Side-chain substitutions in a minibinder against an integron gene cassette protein

The target was a bacterial protein encoded by an integron gene cassette, and the sequence used may represent only one domain of it.

Target sequence: MKNLEPSVIRQRLIIEGHYGINADGKTIKYYLKELSKVLKMRIFSGPYSWPPDKWDNQDVPLYELNGFVAWTESGCHVYAWRKVKFFTSDIYSCKKFDVKKVVMFTKDFFKSKDLVHQEI

The site lay largely on strands bearing the target's Tyr48, Trp50, Phe68, His77 and Tyr92, with loops contributing Phe44, Ser45, Pro52, Glu73 and Cys94. A 63-residue minibinder met this surface mainly through its first two helices.

Starting binder sequence: SREQYRYMIDQMYHFFVQMAQRGGEPGDVEQLLIDMYKLAKRHGDDEFARFVQRQLDELRRRN

The predicted pose of the binder on its target:
Amino acid sequence: MKNLEPSVIRQRLIIEGHYGINADGKTIKYYLKELSKVLKMRIFSGPYSWPPDKWDNQDVPLYELNGFVAWTESGCHVYAWRKVKFFTSDIYSCKKFDVKKVVMFTKDFFKSKDLVHQEI
Amino acid sequence: SREQYRYMIDQMYHFFVQMAQRGGEPGDVEQLLIDMYKLAKRHGDDEFARFVQRQLDELRRRN
Repeated sequence: MKNLEPSVIRQRLIIEGHYGINADGKTIKYYLKELSKVLKMRIFSGPYSWPPDKWDNQDVPLYELNGFVAWTESGCHVYAWRKVKFFTSDIYSCKKFDVKKVVMFTKDFFKSKDLVHQEI
Repeated sequence: SREQYRYMIDQMYHFFVQMAQRGGEPGDVEQLLIDMYKLAKRHGDDEFARFVQRQLDELRRRN
């Protein structure tokens, strides 16, 4: 991707894989809370998850379970498709973070055997 | 910075809309709106802060 403004620090990381645990809204909130600790990010808002587990609503589009946390000038968004046990974790940060640390933590948390990532 | 503010507020608004449409917990929706209000006021965006306050008022009327 063309870097239109090199003087602005921005680091984006996309992680995805299949998870080996049972995941619900509480799981996603917990992941985001622990990720915040791993990265030493101050939480500004959240974490949140939706829809509620009790809805089990198959009319919702492709993203069955969502999570979001806002850090100071940064954030993370998670999607999880419960039928296929697939997830994504998207991180945007205005300060540098340790990509290997995030990837290792995410893999261990979700017990993923096929996790991939791409820094953008 | 103003650019970072715009990115953050746009993301939070996007997720607010998703949560509202997909049955996010009312307390979570309220808290997200409160945080959006705080962010807007911090960056002097009074027009958006007033919009968020209207959404808060509407949410509280329904619940």

All structures and binding effects described here were computed, and none was measured. Each variant was compared with the parent sequence, the best design up to that point. Substituted residues always belonged to the binder.

1. This variant had asparagine in place of Leu32, which packed against the target's Tyr48, and glycine in place of Asp35, which contacted target Phe44 and hydrogen-bonded to Ser45 and Tyr48. Predicted binding was greatly reduced. No reliable pose emerged, so any explanation was tentative, but the second helix had given up both a hydrophobic side chain and a hydrogen-bond acceptor.

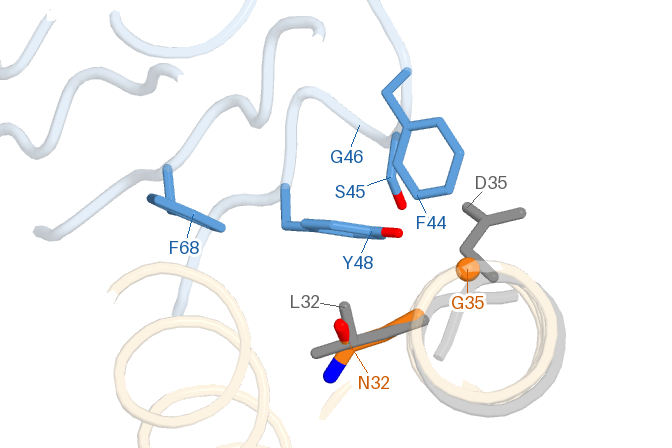
Glycine in place of Asp35 and asparagine in place of Leu32 near target Phe44, Ser45 and Tyr48, with old side chains gray, new ones orange and target residues blue. Each close-up shows one of several predicted models, with close polar atoms joined by dashes; the text follows the consensus of the predictions, so the two can differ.

2. Arginine was put in place of Tyr7, which lay against target Tyr92, and phenylalanine in place of Leu39, which touched target Phe44. The pair was predicted to be deleterious. The binder could not be placed with confidence, leaving it unclear whether either residue disturbed its aromatic partner.

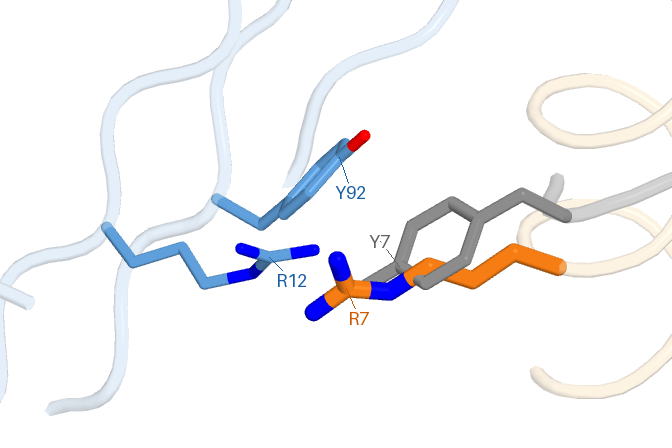
Arginine in place of Tyr7, with target Arg12 and Tyr92.

3. Histidine in place of Gln4, a contact of target Cys94, accompanied isoleucine in place of Leu32, beside target Tyr48. This variant was predicted to bind much more tightly and became the parent sequence. Ile32 preserved the packing and backbone hydrogen bond to Tyr48, while His4 reached target Glu73 as well as Cys94. The ring's broader contact may have helped, although its contribution was not isolated.

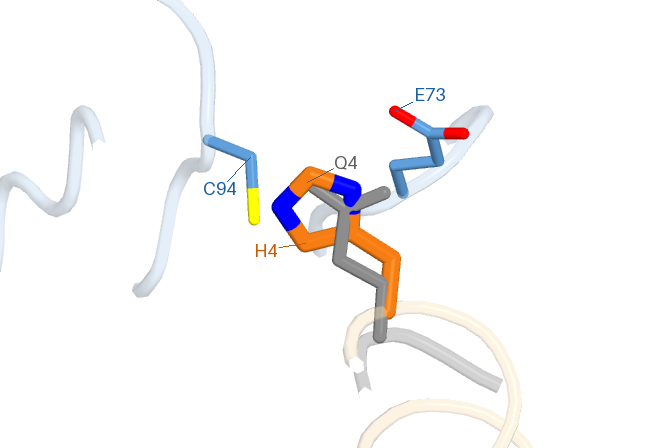
Histidine in place of Gln4, with target Glu73 and Cys94.

4. Leucine was introduced in place of Arg22, which in this parent formed a salt bridge with target Glu64, and in place of Ile32, against target Tyr48. Predicted affinity increased, and both substitutions were carried forward. Leu22 only grazed target Trp50, Pro51 and Trp55, and Leu32 still packed on Tyr48. These contacts did not explain the gain, though leucine generally suits a helix better than isoleucine.

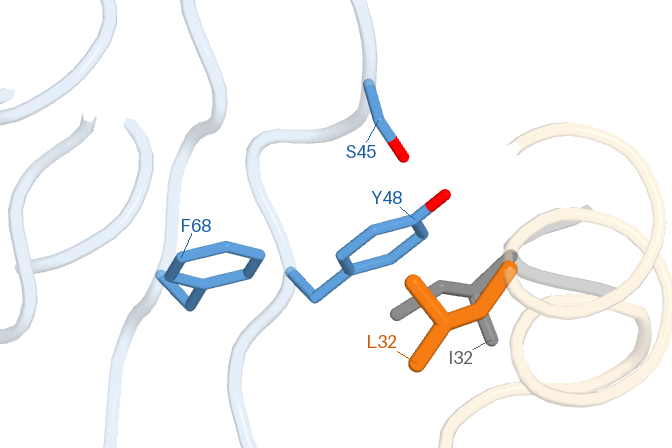
Leucine in place of Ile32, with target Ser45, Tyr48 and Phe68.

5. The first helix received glutamine in place of Met8, which lay against target Phe68, Ala70 and residues 73 to 75, and valine in place of Phe15, which touched target Trp50, Phe68 and His77. Predicted binding was improved, making this the new parent sequence. Gln8 hydrogen-bonded to the target's Tyr92 and to the backbone of Trp71 and Ser74. Val15 retained Trp50 and Phe68, while binder Gln11 gained a hydrogen bond to His77. The amide plausibly satisfied polar groups that methionine could not, and valine may have left room for Gln11.

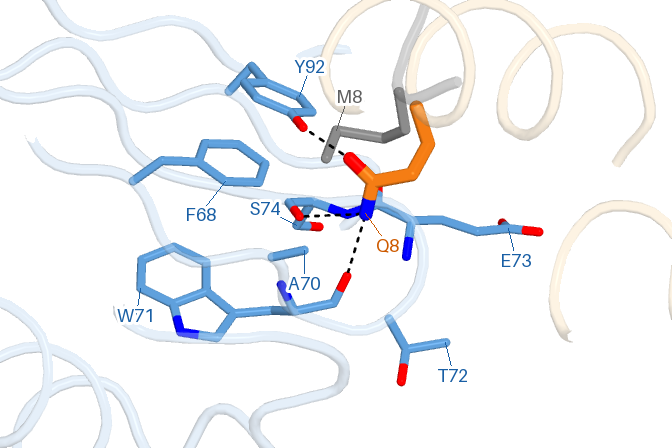
Glutamine in place of Met8, with target Trp71, Glu73, Ser74 and Tyr92.

6. Leucine in place of Gln18, which hydrogen-bonded to target Trp50, was combined with isoleucine in place of Glu25, a loop residue against target Pro52. Together they were predicted to weaken binding. Both kept their packing, but leucine could not supply the hydrogen bond, a possible cause. Binder Gln8 and Gln11 also lost, respectively, their hydrogen bond and packing with target Tyr92.

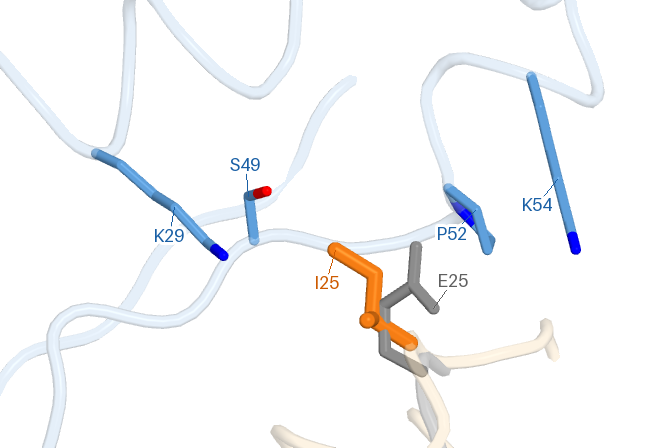
Isoleucine in place of Glu25, with target Pro52 and Lys54.

7. The second helix took leucine in place of Asp35, the hydrogen-bond partner of target Ser45 and Tyr48, and histidine in place of Arg42, which brushed target Phe44. Predicted affinity decreased sharply. His42 made no lasting contact, and Leu35 packed on Phe44 and Ser45 without either hydrogen bond. The target's two hydroxyl groups probably needed a polar partner.

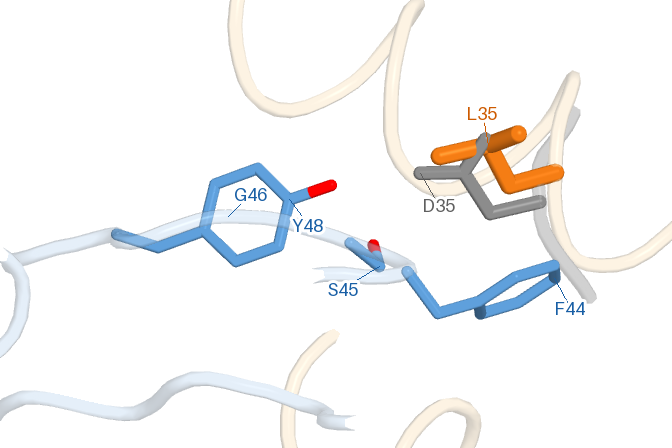
Leucine in place of Asp35, with target Phe44, Ser45 and Tyr48.

8. This variant carried isoleucine in place of Met12, which rested on target Phe44 and Phe68, and phenylalanine in place of Gln31, at the edge of target Tyr48. It was predicted to bind far more weakly. Both positions kept their partners, but binder Gln8 lost hydrogen bonds to target Ser74 and Tyr92, and Gln11 lost its bond to target His77. Branching at position 12 may have shifted the helix.

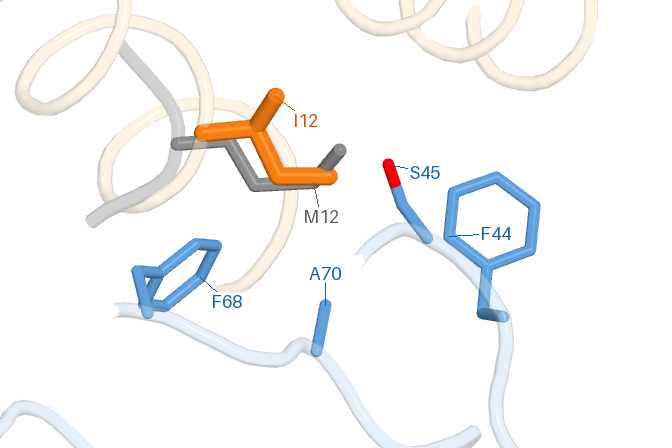
Isoleucine in place of Met12, with target Phe44 and Phe68.

9. Leucine was tried in place of Met12, against the same two target phenylalanines, with valine in place of Asp28, which packed on target Tyr48. The combination was predicted to be strongly deleterious. Val28 maintained its contact, whereas Leu12 scarcely reached Phe44 and Phe68. Methionine's long, flexible chain seemed to fit there better than either branched replacement.

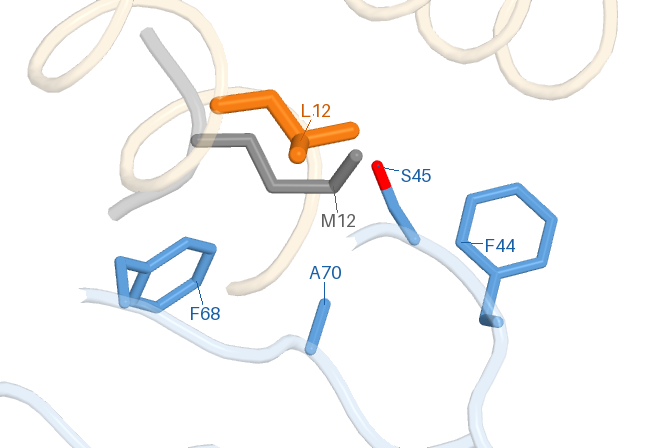
Leucine in place of Met12, with target Phe44, Phe68 and Ala70.

10. Glutamine in place of Glu25, against target Pro52, came with methionine in place of Leu32, against target Tyr48. Predicted binding was reduced. Gln25 merely skimmed Pro52 and its neighbours, while Met32 extended to target Phe68 but lacked the backbone hydrogen bond to Tyr48. The extra reach apparently did not offset the losses.

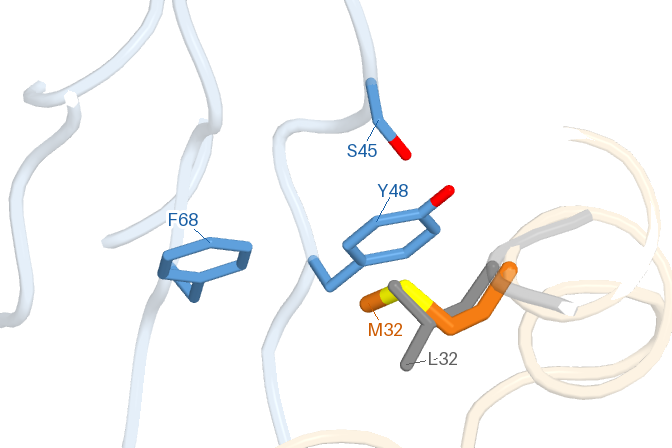
Methionine in place of Leu32, with target Tyr48 and Phe68.

11. Leucine was used in place of both Gln18, hydrogen-bonded to target Trp50, and Asp35, hydrogen-bonded to target Ser45 and Tyr48. Predicted affinity decreased greatly. The pose was too uncertain for contacts to be assigned, but the result agreed with variants 6 and 7, in which these polar groups were removed separately.

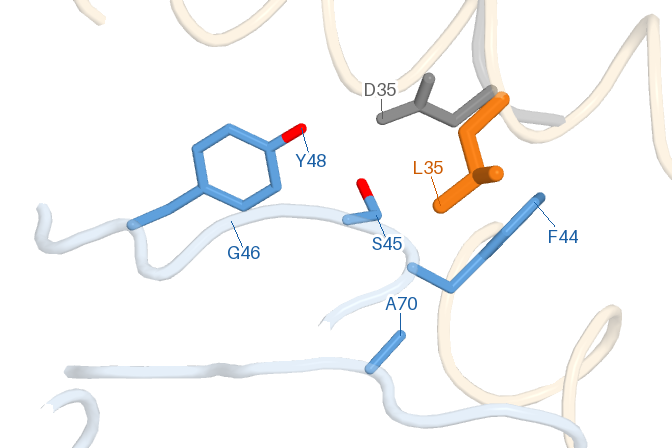
Leucine in place of Asp35, overlaid on the parent pose near target Phe44, Ser45 and Tyr48.

12. Phenylalanine returned in place of Val15, which touched target Trp50 and Phe68, alongside tyrosine in place of Phe16, which had no stable target contact. The substitutions were predicted to weaken binding substantially. Tyr16 stayed off the interface, and Phe15 regained target His77, but binder Gln8 and Gln11 lost contacts with target Tyr92. The larger ring may have fitted poorly alongside these glutamines.

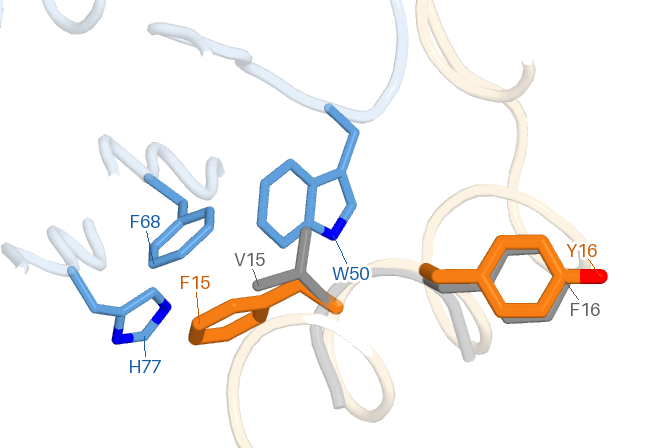
Phenylalanine in place of Val15 and tyrosine in place of Phe16, with target Trp50, Phe68 and His77.

13. Asparagine in place of Val15, on target Trp50 and Phe68, was paired with phenylalanine in place of Leu22, which in this parent packed on Trp50. The variant was predicted to bind more weakly. Phe22 packed on target Trp55 instead, and Asn15 took over the hydrogen bond to target His77 from binder Gln11. A polar residue between aromatic rings may thus have brought no net benefit.

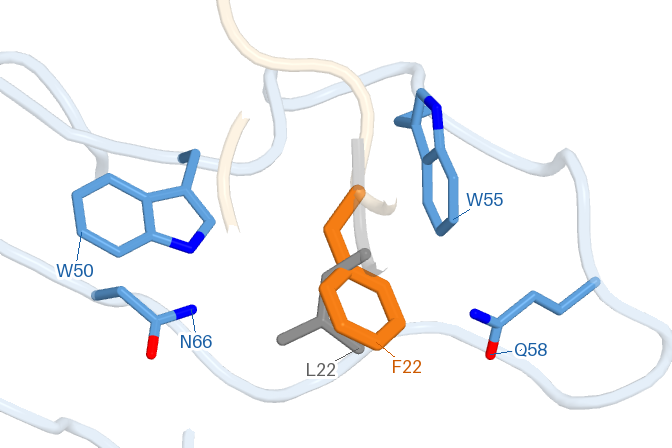
Phenylalanine in place of Leu22, with target Trp50 and Trp55.

14. Glutamine stood in place of Ser1, whose backbone hydrogen-bonded to target Glu73, and glycine in place of Asp28, against target Tyr48. The effect was predicted to be deleterious. Both contacts became marginal, and glycine may also have loosened the second helix.

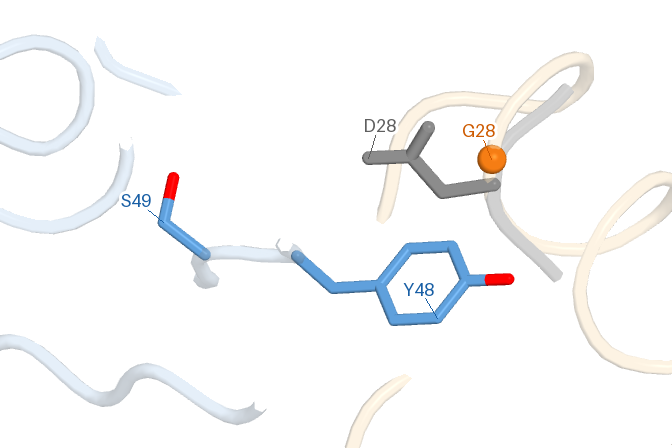
Glycine in place of Asp28, with target Tyr48 and Ser49.

15. Valine in place of Gly23, a loop residue that grazed target Trp50 and Trp55, accompanied isoleucine in place of Gln31, which grazed target Tyr48. Predicted binding was severely reduced. Val23 packed on Trp55 and Ile31 on Tyr48, yet binder His4 lost contact with target Glu73. The added packing did not account for the outcome, although valine may have strained the loop.

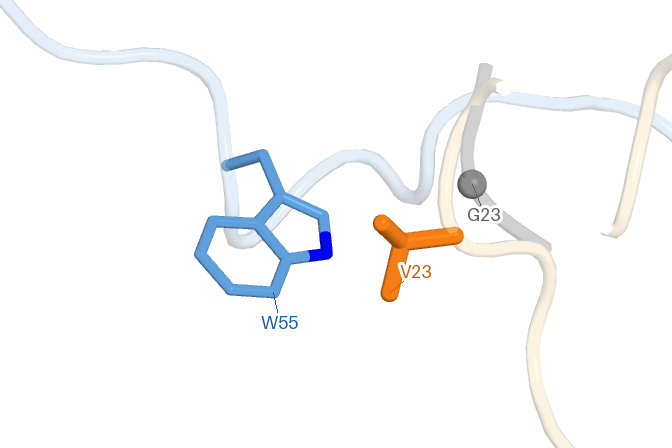
Valine in place of Gly23, with target Trp55.

16. Lysine was introduced in place of Asp28, against target Tyr48, and alanine in place of Asp35, bonded to target Ser45 and Tyr48. This was predicted to weaken binding greatly. Lys28 hardly met Tyr48, and Ala35 retained only target Phe44. Once more, the missing aspartate hydrogen bonds were a likely contributor.

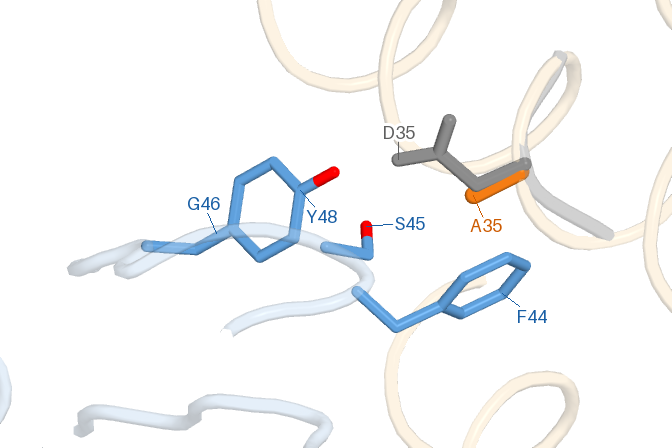
Alanine in place of Asp35, with target Phe44, Ser45 and Tyr48.

17. Phenylalanine in place of Val15, on target Trp50 and Phe68, was combined with leucine in place of His43, which lightly touched target Glu73. Predicted affinity decreased steeply. Leu43 had no persistent contact, and Phe15 again reached target His77. The resemblance to variant 12 pointed to phenylalanine as the probable cause.

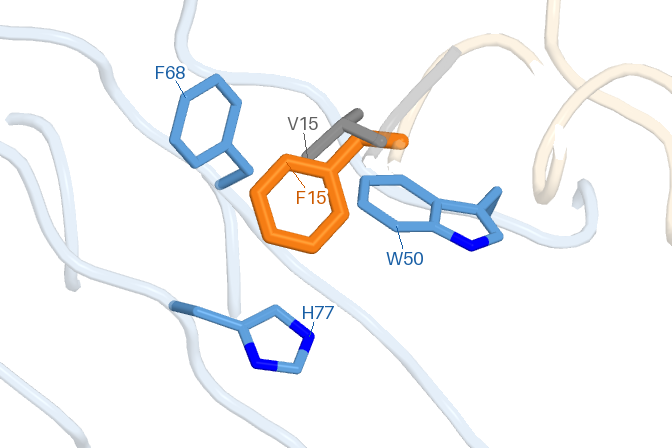
Phenylalanine in place of Val15, with target Trp50, Phe68 and His77.

18. Two binder contacts of target Trp50 were changed, with phenylalanine in place of Val15 and leucine in place of the hydrogen-bonding Gln18. The variant was predicted to bind much more weakly. Phe15 spread across target residues 48 to 50 and 66 to 68, Leu18 lost the hydrogen bond, and binder Glu25 left target Pro52. Since variant 6, which shared Leu18, suffered less, bulk at position 15 probably contributed.

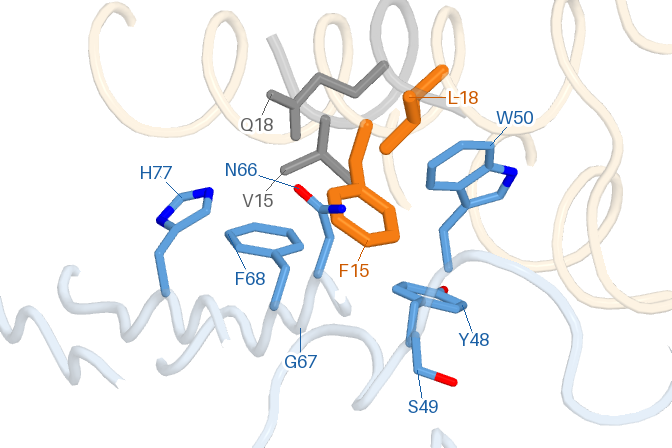
Phenylalanine in place of Val15 and leucine in place of Gln18, with target Trp50, Asn66 and Phe68.

19. Aspartate was put in place of His4, which contacted target Glu73 and Cys94 and hydrogen-bonded to the backbone of target Ile9, and serine in place of Gly23, near target Trp55. The pair was predicted to be neutral, and the parent sequence was retained. Asp4 brought a like charge close to Glu73, while Ser23 packed on Trp55. A new salt bridge from binder Glu25 to target Lys54 and a hydrogen bond from binder His43 to Glu73 may have compensated.

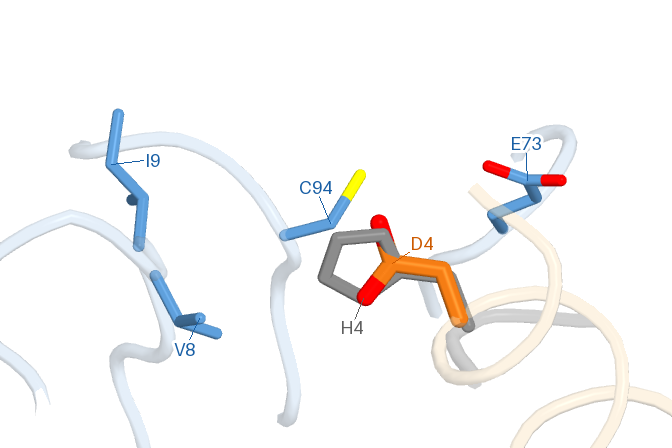
Aspartate in place of His4, with target Ile9, Glu73 and Cys94.

Variant 5 was the best design overall. It differed from the start by His4, Gln8, Val15 and Leu22, had a confidently modelled interface, and was predicted to bind much more tightly.

Final binder sequence: SREHYRYQIDQMYHVFVQMAQLGGEPGDVEQLLIDMYKLAKRHGDDEFARFVQRQLDELRRRN

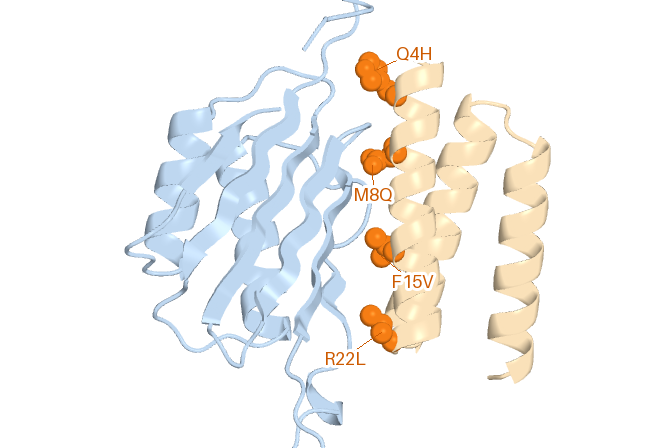
The final complex, with the target pale blue, the binder pale orange and side chains that differ from the start as orange spheres.

Although paired substitutions left individual contributions uncertain, the predictions favored compact hydrophobic packing flanked by hydrogen bonds. On the binder's first helix, they favored methionine at 12 against target Phe44 and Phe68, and a small nonpolar residue at 15 against target Trp50 and Phe68. Around these, glutamines at 8, 11 and 18 bonded to the target's Trp71 and Ser74 backbone, His77 and Trp50, respectively. Histidine at 4 and leucine at 22 accompanied predicted gains, though histidine appeared replaceable. On the second helix, the predictions favored leucine at 32 and aspartate at 28 against target Tyr48, and especially aspartate at 35 for target Ser45 and Tyr48. They disfavored removing that aspartate's hydrogen bonds, branching at 12, phenylalanine at 15 alongside Gln8, and added hydrophobic bulk at 23 and 31.